# Substitutions in an antibody Fv modelled against a BON domain-containing protein

The target is a BON domain-containing protein from an Armatimonadota bacterium, possibly a single domain of it.

Target sequence: MGGGPVTVQDEVLAAMVRNAIARDKRISGLAIAVRVAHGEVMLKGVVDDEGQLELARLVAGGVHGVRSVNTDELRIRGDGEADDPDSGEDAQ

Starting Fv, numbered sequentially along each chain: VH: QVQLLQGGAGLLKPSETLSLTCAVYGGSFSNVQLSWIRQPPGKGLEWIGEIYHFGEPSYNPSLESRISISVDTSKNQVFLRVRFVTAADTAVYFCSGPQAGVDEGTLLTIWGQGTMVTVSS VL: DIVMTQSPLSLPVTPGEPASISCRSSQSLLEQEFYSLLVWYLQKPGQAPHLLIYLVSKRASGVPGRFSGSGSGTDFTLKISRVEVEDVGVYYCMQMGADRTTFGQGTKLEIK

Co-folded model of the target and the binder:
């Protein structure tokens, strides 16, 4: 009985990618969610700058068995809010 | 439906080079991601190495100086070479890889039948 | 290199009784935010190994429910709730680390 369900290999690959991100000190502090389907890694979350976005792509893509990395759902922190230093404070 | 079929010579003298092949059959894929594992008679499994992303092998450090793993993508074959063999290299050699979409992952779910390699003396 | 240490190395059991196999890793580098890439294989006599458990506790397709895996950090366990004659063979734990893959020494399960 050898039918290797896509979910088994993708589950293991997702764990490997999460470990790789957690191990890299340059990006391990970021909240990056990982999903994998058919060897394609989808990264979702917020990074601090474009350099971290590219690092996340490279780290995930370096994991053995990854076919591709999609970073379309990674956003850079503060996009659209760079001009408002007190945007997180609300008058009550 | 995917099968790993092993080949190569099984009887060697000390100092010779072991050459083994692992052919992938019964699947359609664009790349080959396979591992080599060996098992001396009556002993446990030892990971030898693996090849990722076509041409990016990773080796067991204790064997690294003597081994090479390579791929012939036109034939869907992976090769293992172990140079300067001794009696300590006597073992059954397995190739192994992922089952569902062989190019999609790293969990070893498909294993070849094994090739017994004996190094005399 | 991460050394995987199994105990016991030999495990005679009576059919119908439970069995438990321990696997311990030499390094705890996979703690906290890391997922333990811990796998169990069974090698029946004369055969290649086959997958039983992946990611510590997930059963592979076709593996009977009497097999279960557990553990975290450096300590992992494979349990068979009721051993059957077909369960004889050598059980290996394996870790899939970022650097390399390593196997435990194996635990031979046999009917006494």

All structures here are computed, and every verdict on binding is a prediction drawn from them rather than a measurement.

Round 1. Judged against the running best, here the starting design, light E33Y confers no predicted change in binding. In CDR-L1, Glu33 only grazes target Asn19, whereas the larger tyrosine lies against target Asn19 and Arg23. Heavy Tyr52 also gains contact with target Gly65. The added packing brings no evident benefit, and the substitution is not kept.

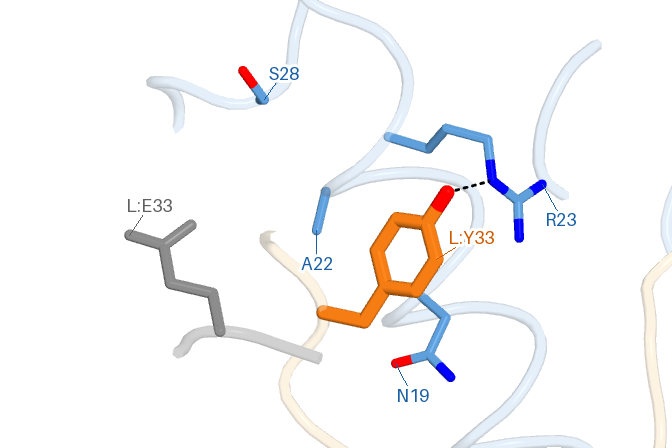
Light E33Y near target Asn19, Ala22 and Arg23, with the old side chain gray, the new one orange and target residues blue. The close-ups each come from a single predicted structure, whose polar contacts are dashed; a bond that most other predictions lack is treated as absent in the text.

Round 2. Predicted affinity after light F34L + L37A is greatly reduced. In the starting CDR-L1, Phe34 rests on target Asn19 and Ala22, and Leu37 on target Met16. The variant cannot be placed on the target with confidence. Shrinking both side chains may remove nonpolar contact with the helix, but their effects cannot be separated.

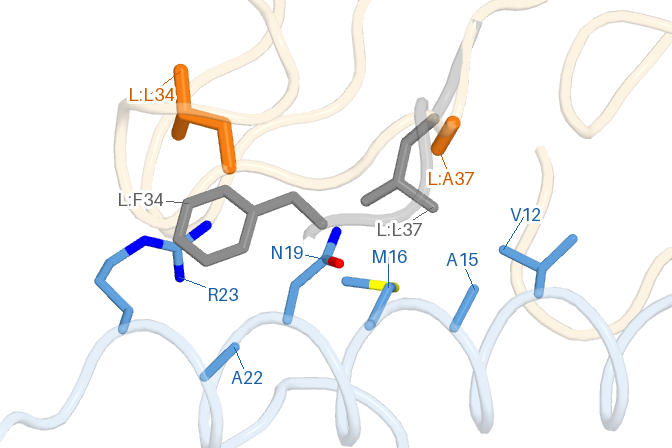
Light F34L + L37A laid onto the earlier design's pose, near target Met16, Asn19 and Ala22.

Round 3. Heavy P98M, as modelled, appears to impair binding. Pro98 in CDR-H3 sits against target Gln9, while the methionine only brushes target Met16 and the Fv adopts a different pose. The proline ring probably supplies both a compact contact and a backbone restraint that a flexible side chain lacks.

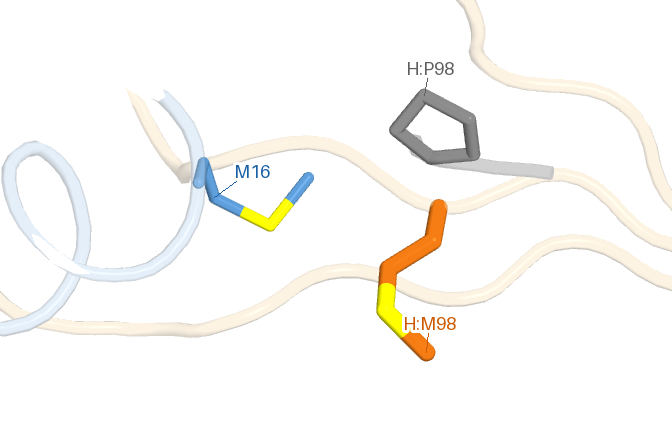
Heavy P98M near target Met16, with the old binder laid onto the new pose.

Round 4. For light F34W + L37F, the predicted effect on binding is strongly unfavorable. Larger aromatics replace the residues covering target Asn19, Ala22 and Met16, and no reliable pose emerges. Since shrinking this pair also fares badly, a particular fit may be needed at one or both positions.

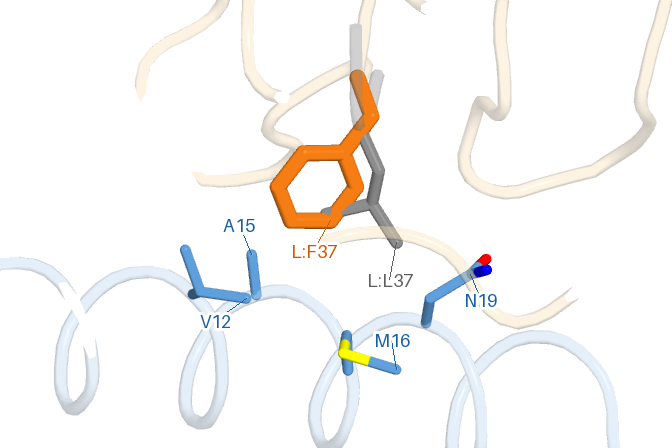
Light L37F near target Val12, Ala15, Met16 and Asn19.

Round 5. The combination heavy G105N + light F34Q is predicted to underperform the running best by a wide margin. Heavy Gly105 in CDR-H3 makes only marginal contact with target Gln9 and Gly65, and light Phe34 lies on target Asn19 and Ala22. With polar amides at both positions, the placement of the Fv becomes uncertain. Either lost glycine flexibility or lost aromatic contact could be responsible.

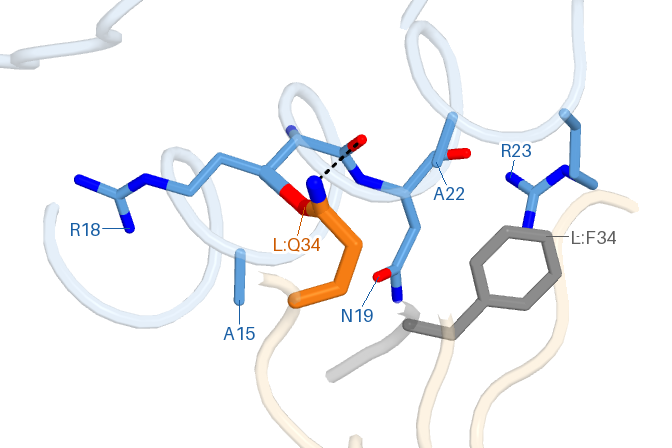
Light F34Q near target Arg18, Asn19 and Ala22.

Round 6. Relative to the running best, heavy L107Y sharply reduces predicted binding. Leu107 in CDR-H3 contacts target Val12 and hydrogen-bonds through its backbone to target Gln9. The tyrosine variant yields no dependable pose. This single change suggests that the site suits a branched aliphatic side chain and cannot accommodate a longer, polar-tipped ring.

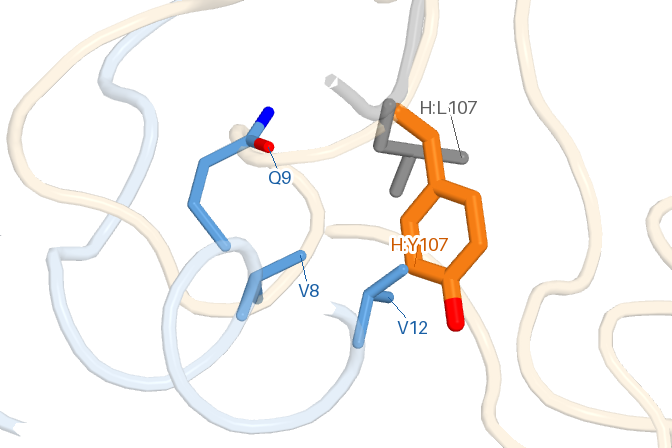
Heavy L107Y laid onto the earlier design's pose, near target Val8, Gln9 and Val12.

Round 7. Against the running best, heavy Q99N + light Y54L confers diminished predicted binding. Light Tyr54, a framework residue, covers target Val8 and Val12 and hydrogen-bonds to target Glu11; leucine retains only the Val12 contact. Shortening heavy Gln99 in CDR-H3 ends its faint contact with target Gln9.

The pose shifts, separating heavy Tyr52 from target His64 and moving heavy Pro98 from target Gln9 to His64. Heavy Glu50 gains a salt bridge with target Arg23, and light Met96 reaches target Met16, but these do not compensate. Loss of the tyrosine is a plausible cause, though it is not tested alone.

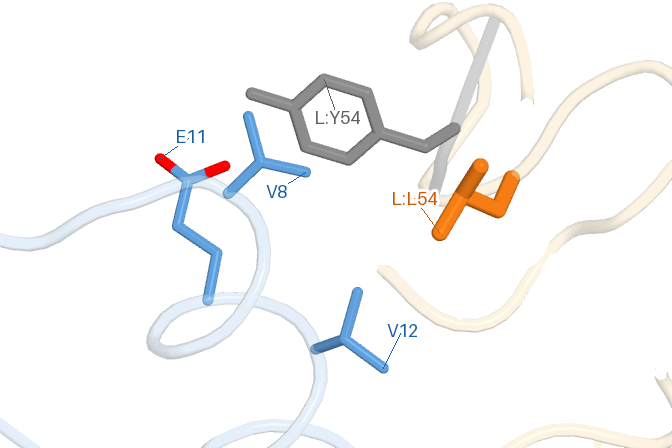
Light Y54L near target Val8, Glu11 and Val12.

Round 8. Predicted affinity after light Y35E is improved. Tyr35 in CDR-L1 lies across target Ala15, Arg18 and Asn19. Glutamate keeps the Ala15 contact and a backbone hydrogen bond to Asn19, but gives up the remaining packing, so the contacts do not explain the gain. A negative charge may suit the vicinity of target Arg18, although no salt bridge is seen. This variant becomes the running best.

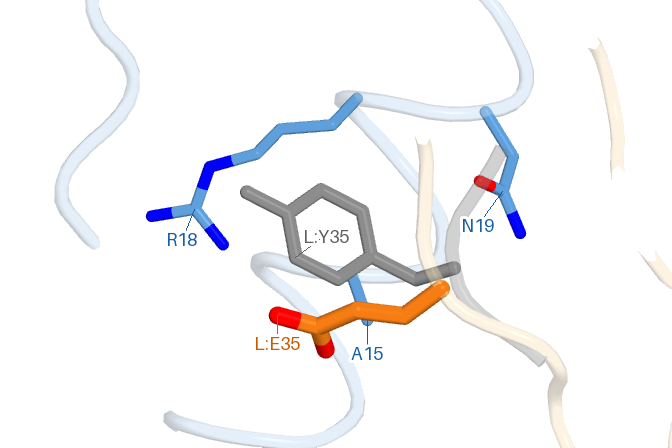
Light Y35E near target Ala15, Arg18 and Asn19.

Round 9. In the model, light M96I appears to weaken binding. Met96 in CDR-L3 contacts target Val12, whereas isoleucine meets target Met16 instead. Both side chains are hydrophobic, so shape probably matters: the longer, unbranched methionine may reach Val12 more readily.

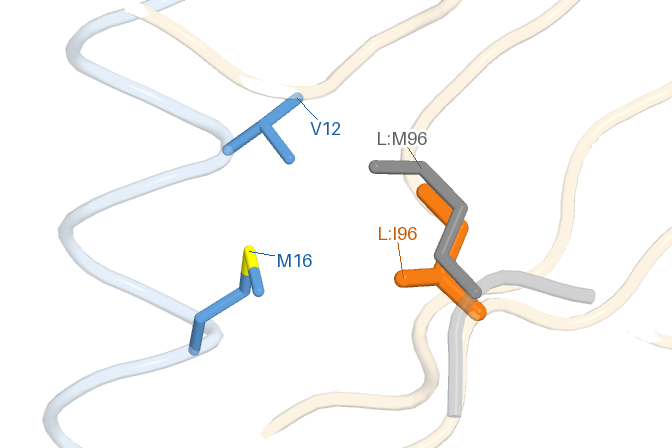
Light M96I near target Val12 and Met16.

Round 10. For heavy T106P + T109E, both in CDR-H3, the predicted effect on binding is favorable. Thr106 makes a backbone hydrogen bond to target Gln9, which proline exchanges for nonpolar contact with target Leu13 and Met16. Thr109 scarcely reaches target Gln9, while the longer glutamate hydrogen-bonds to it and rests against target Val8. Heavy Glu104 loses contact with target His38.

The pair thus appears to cover more hydrophobic surface while still giving Gln9 a polar partner, though neither substitution can be credited alone. Both join light Y35E in the running best.

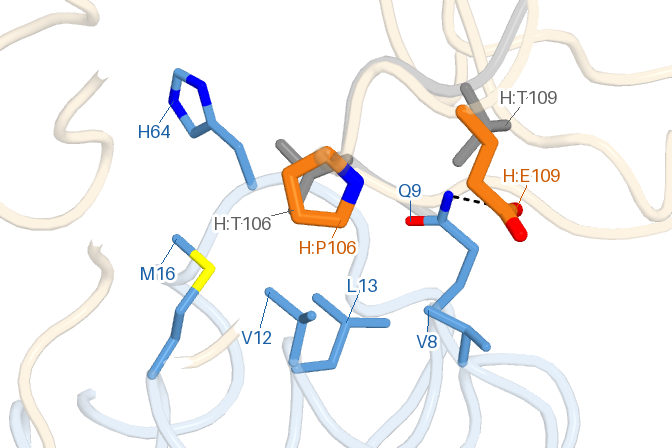
Heavy T106P + T109E near target Val8, Gln9, Leu13 and Met16.

Round 11. Light L30N is predicted to match the running best and is not retained. Neither leucine nor asparagine at this CDR-L1 position makes lasting contact with the target, which may explain the tolerance. Elsewhere, heavy Glu104 forms a salt bridge with target Arg67 and light Phe34 meets target Arg18, without evident benefit.

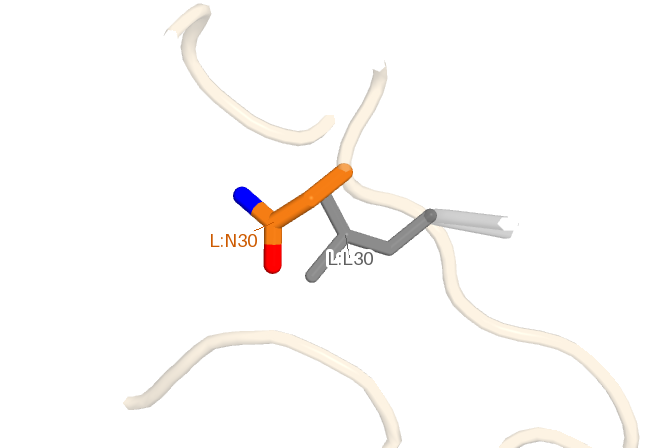
Light L30N, with no target residue close enough to be drawn.

Round 12. Relative to the running best, heavy G105P greatly lowers predicted binding. The glycine only skims target Gln9, yet replacing it leaves the Fv without a credible pose. Together with the asparagine variant in round 5, this suggests that CDR-H3 needs glycine's backbone freedom or small size here.

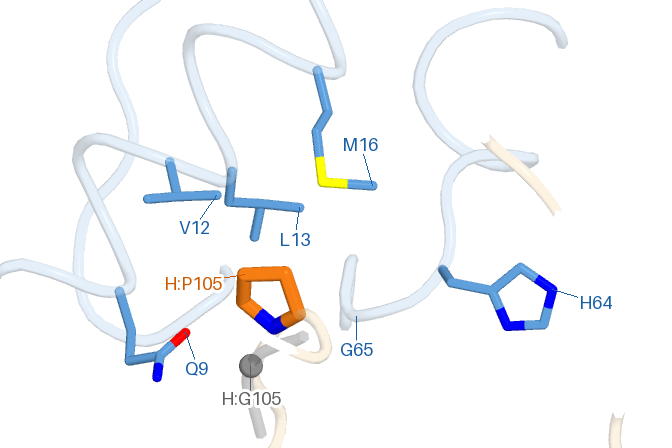
Heavy G105P near target Gln9, His64 and Gly65.

Round 13. Compared with the running best, light K58R confers no predicted change. Lysine and arginine at this CDR-L2 position both form a salt bridge with target Glu11, so either positive group seems adequate. Light Glu31 and Phe34 gain contact with target Arg23 and Arg18, respectively, while light Glu35 loses its hold on target Ala15 and Asn19. Lysine stays.

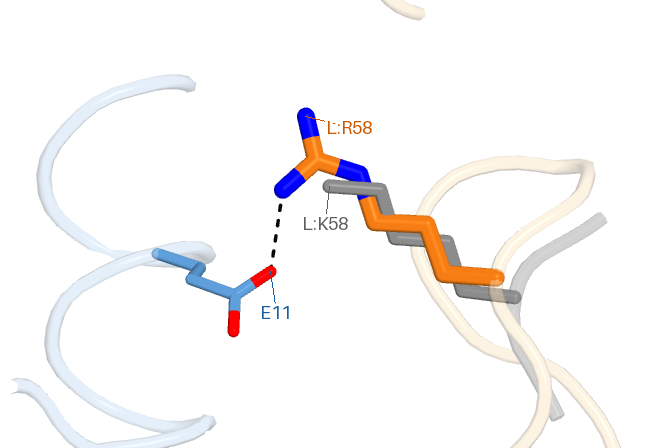
Light K58R beside target Glu11.

Round 14. Predicted affinity after light F34Y is essentially unchanged. In the running best, Phe34 now only grazes target Asn19. Tyrosine settles against target Arg18, but light Glu35 loses its contact with target Ala15 and its backbone hydrogen bond to target Asn19. Gain and loss may offset each other, and phenylalanine is kept.

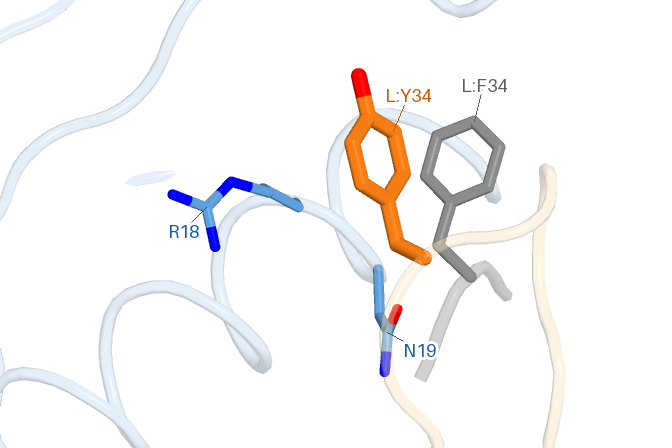
Light F34Y near target Arg18 and Asn19.

Round 15. Light G97P, as modelled, appears to leave binding unaffected and is set aside. Gly97 in CDR-L3 has no persistent target contact. Proline just reaches target Met16, while light Tyr54 stops packing against target Glu11. Unlike heavy Gly105, this glycine seems to sit where a restricted backbone is acceptable.

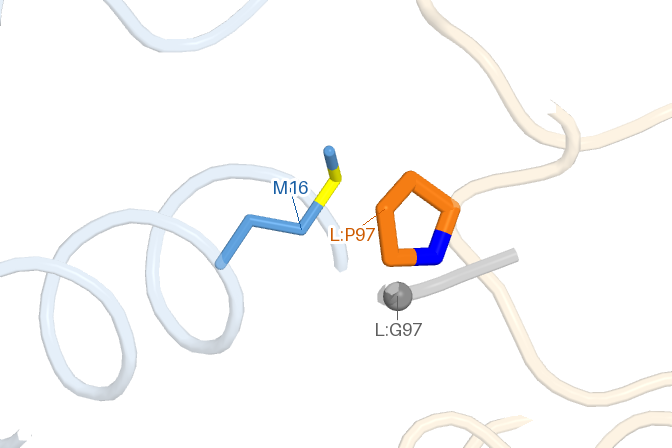
Light G97P near target Met16.

Round 16. For light F34S, the predicted effect on binding is neutral. The small, polar serine gives up the weak contact with target Asn19 and forms no stable replacement. The ring therefore seems to contribute little in this design, and the running best stands.

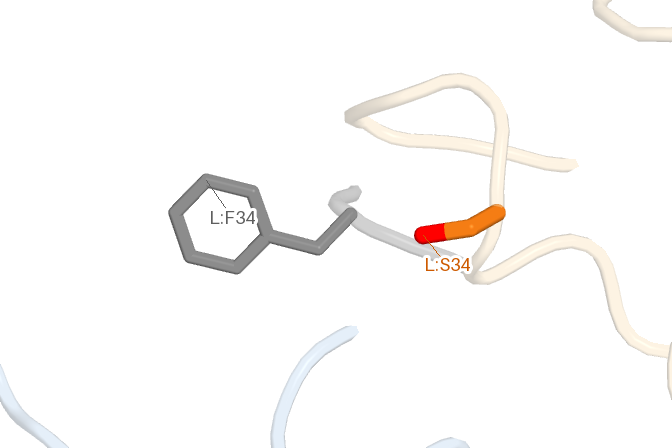
Light F34S, with the old binder laid onto the new pose and no target residue close enough to be drawn.

Round 17. Light F34G is predicted to perform on a par with the running best and is not adopted. Removing the side chain ends the slight contact with target Asn19 at no apparent cost. This casts suspicion on the accompanying substitutions in rounds 2, 4 and 5, although those rounds use the starting design, where Phe34 packs more closely.

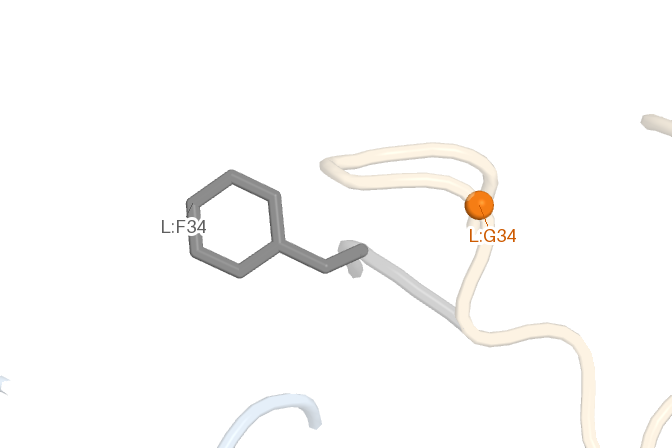
Light F34G, with the old binder laid onto the new pose and no target residue near enough to appear.

Round 18. Relative to the running best, light F34Y + K58R does essentially nothing to predicted binding. Light Tyr34 exchanges a faint contact with target Asn19 for packing against target Arg18, and light Arg58 preserves the salt bridge with target Glu11. Light Glu35 again disengages from target Ala15 and Asn19. The two substitutions are neutral together, as they are separately, and neither is kept.

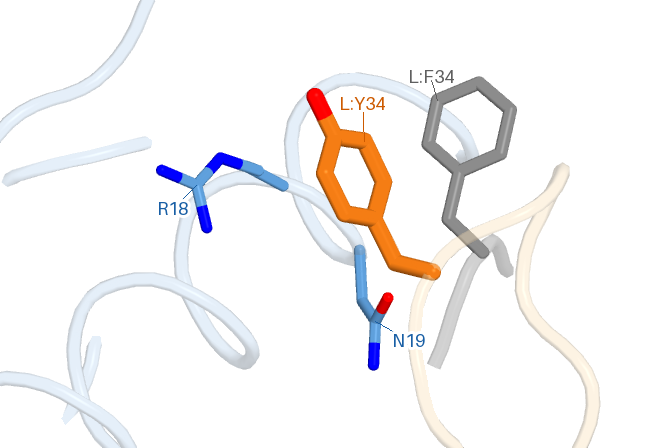
Light F34Y near target Arg18 and Asn19.

The best design overall is that of round 10, carrying light Y35E + heavy T106P + heavy T109E. It is predicted to bind far better than the starting Fv, and its modelled interface is moderately confident.

Final sequence: VH: QVQLLQGGAGLLKPSETLSLTCAVYGGSFSNVQLSWIRQPPGKGLEWIGEIYHFGEPSYNPSLESRISISVDTSKNQVFLRVRFVTAADTAVYFCSGPQAGVDEGPLLEIWGQGTMVTVSS VL: DIVMTQSPLSLPVTPGEPASISCRSSQSLLEQEFESLLVWYLQKPGQAPHLLIYLVSKRASGVPGRFSGSGSGTDFTLKISRVEVEDVGVYYCMQMGADRTTFGQGTKLEIK

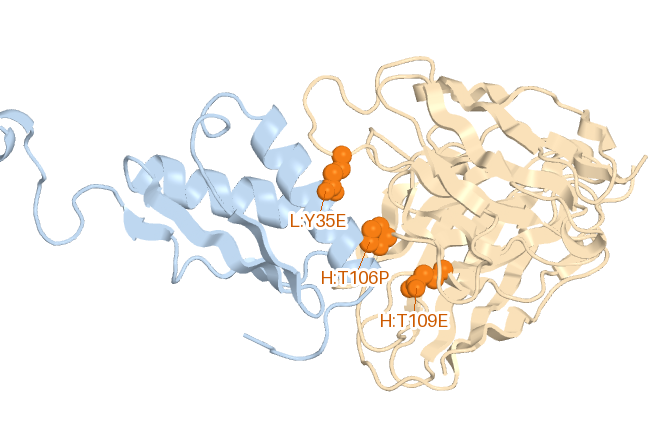
The final complex, with the target pale blue, the binder pale orange and side chains that differ from the start as orange spheres.

The predictions favor a binder that covers the target helix from Val8 to Asn19 with closely fitted nonpolar side chains. Heavy Leu107, light Leu55 and light Met96 gather around target Val12, heavy Pro106 covers target Leu13 and Met16, and light Leu37 meets target Ala15 and Met16. Heavy Pro98 rests against target Gln9, and heavy Gly105 appears to permit the required loop shape.

Polar partners complete the favored interface. Target Gln9 hydrogen-bonds with heavy Glu109 and the heavy Leu107 backbone. Target Glu11 takes a hydrogen bond from light Tyr54 and a positive charge, lysine or arginine, at light position 58. Glutamate is preferred over tyrosine at light position 35, for reasons that remain unclear. In the neighboring target loop, His64 hydrogen-bonds with heavy Glu50 and Tyr52, though neither is varied here.

The models argue against tyrosine at heavy position 107, isoleucine at light position 96, and replacing heavy Pro98 or Gly105. Light Leu37 and Tyr54 are also best left alone, on the weaker evidence of paired substitutions. Light positions 30, 33 and 97, and position 34 in the final design, tolerate the changes tried but offer no predicted gain.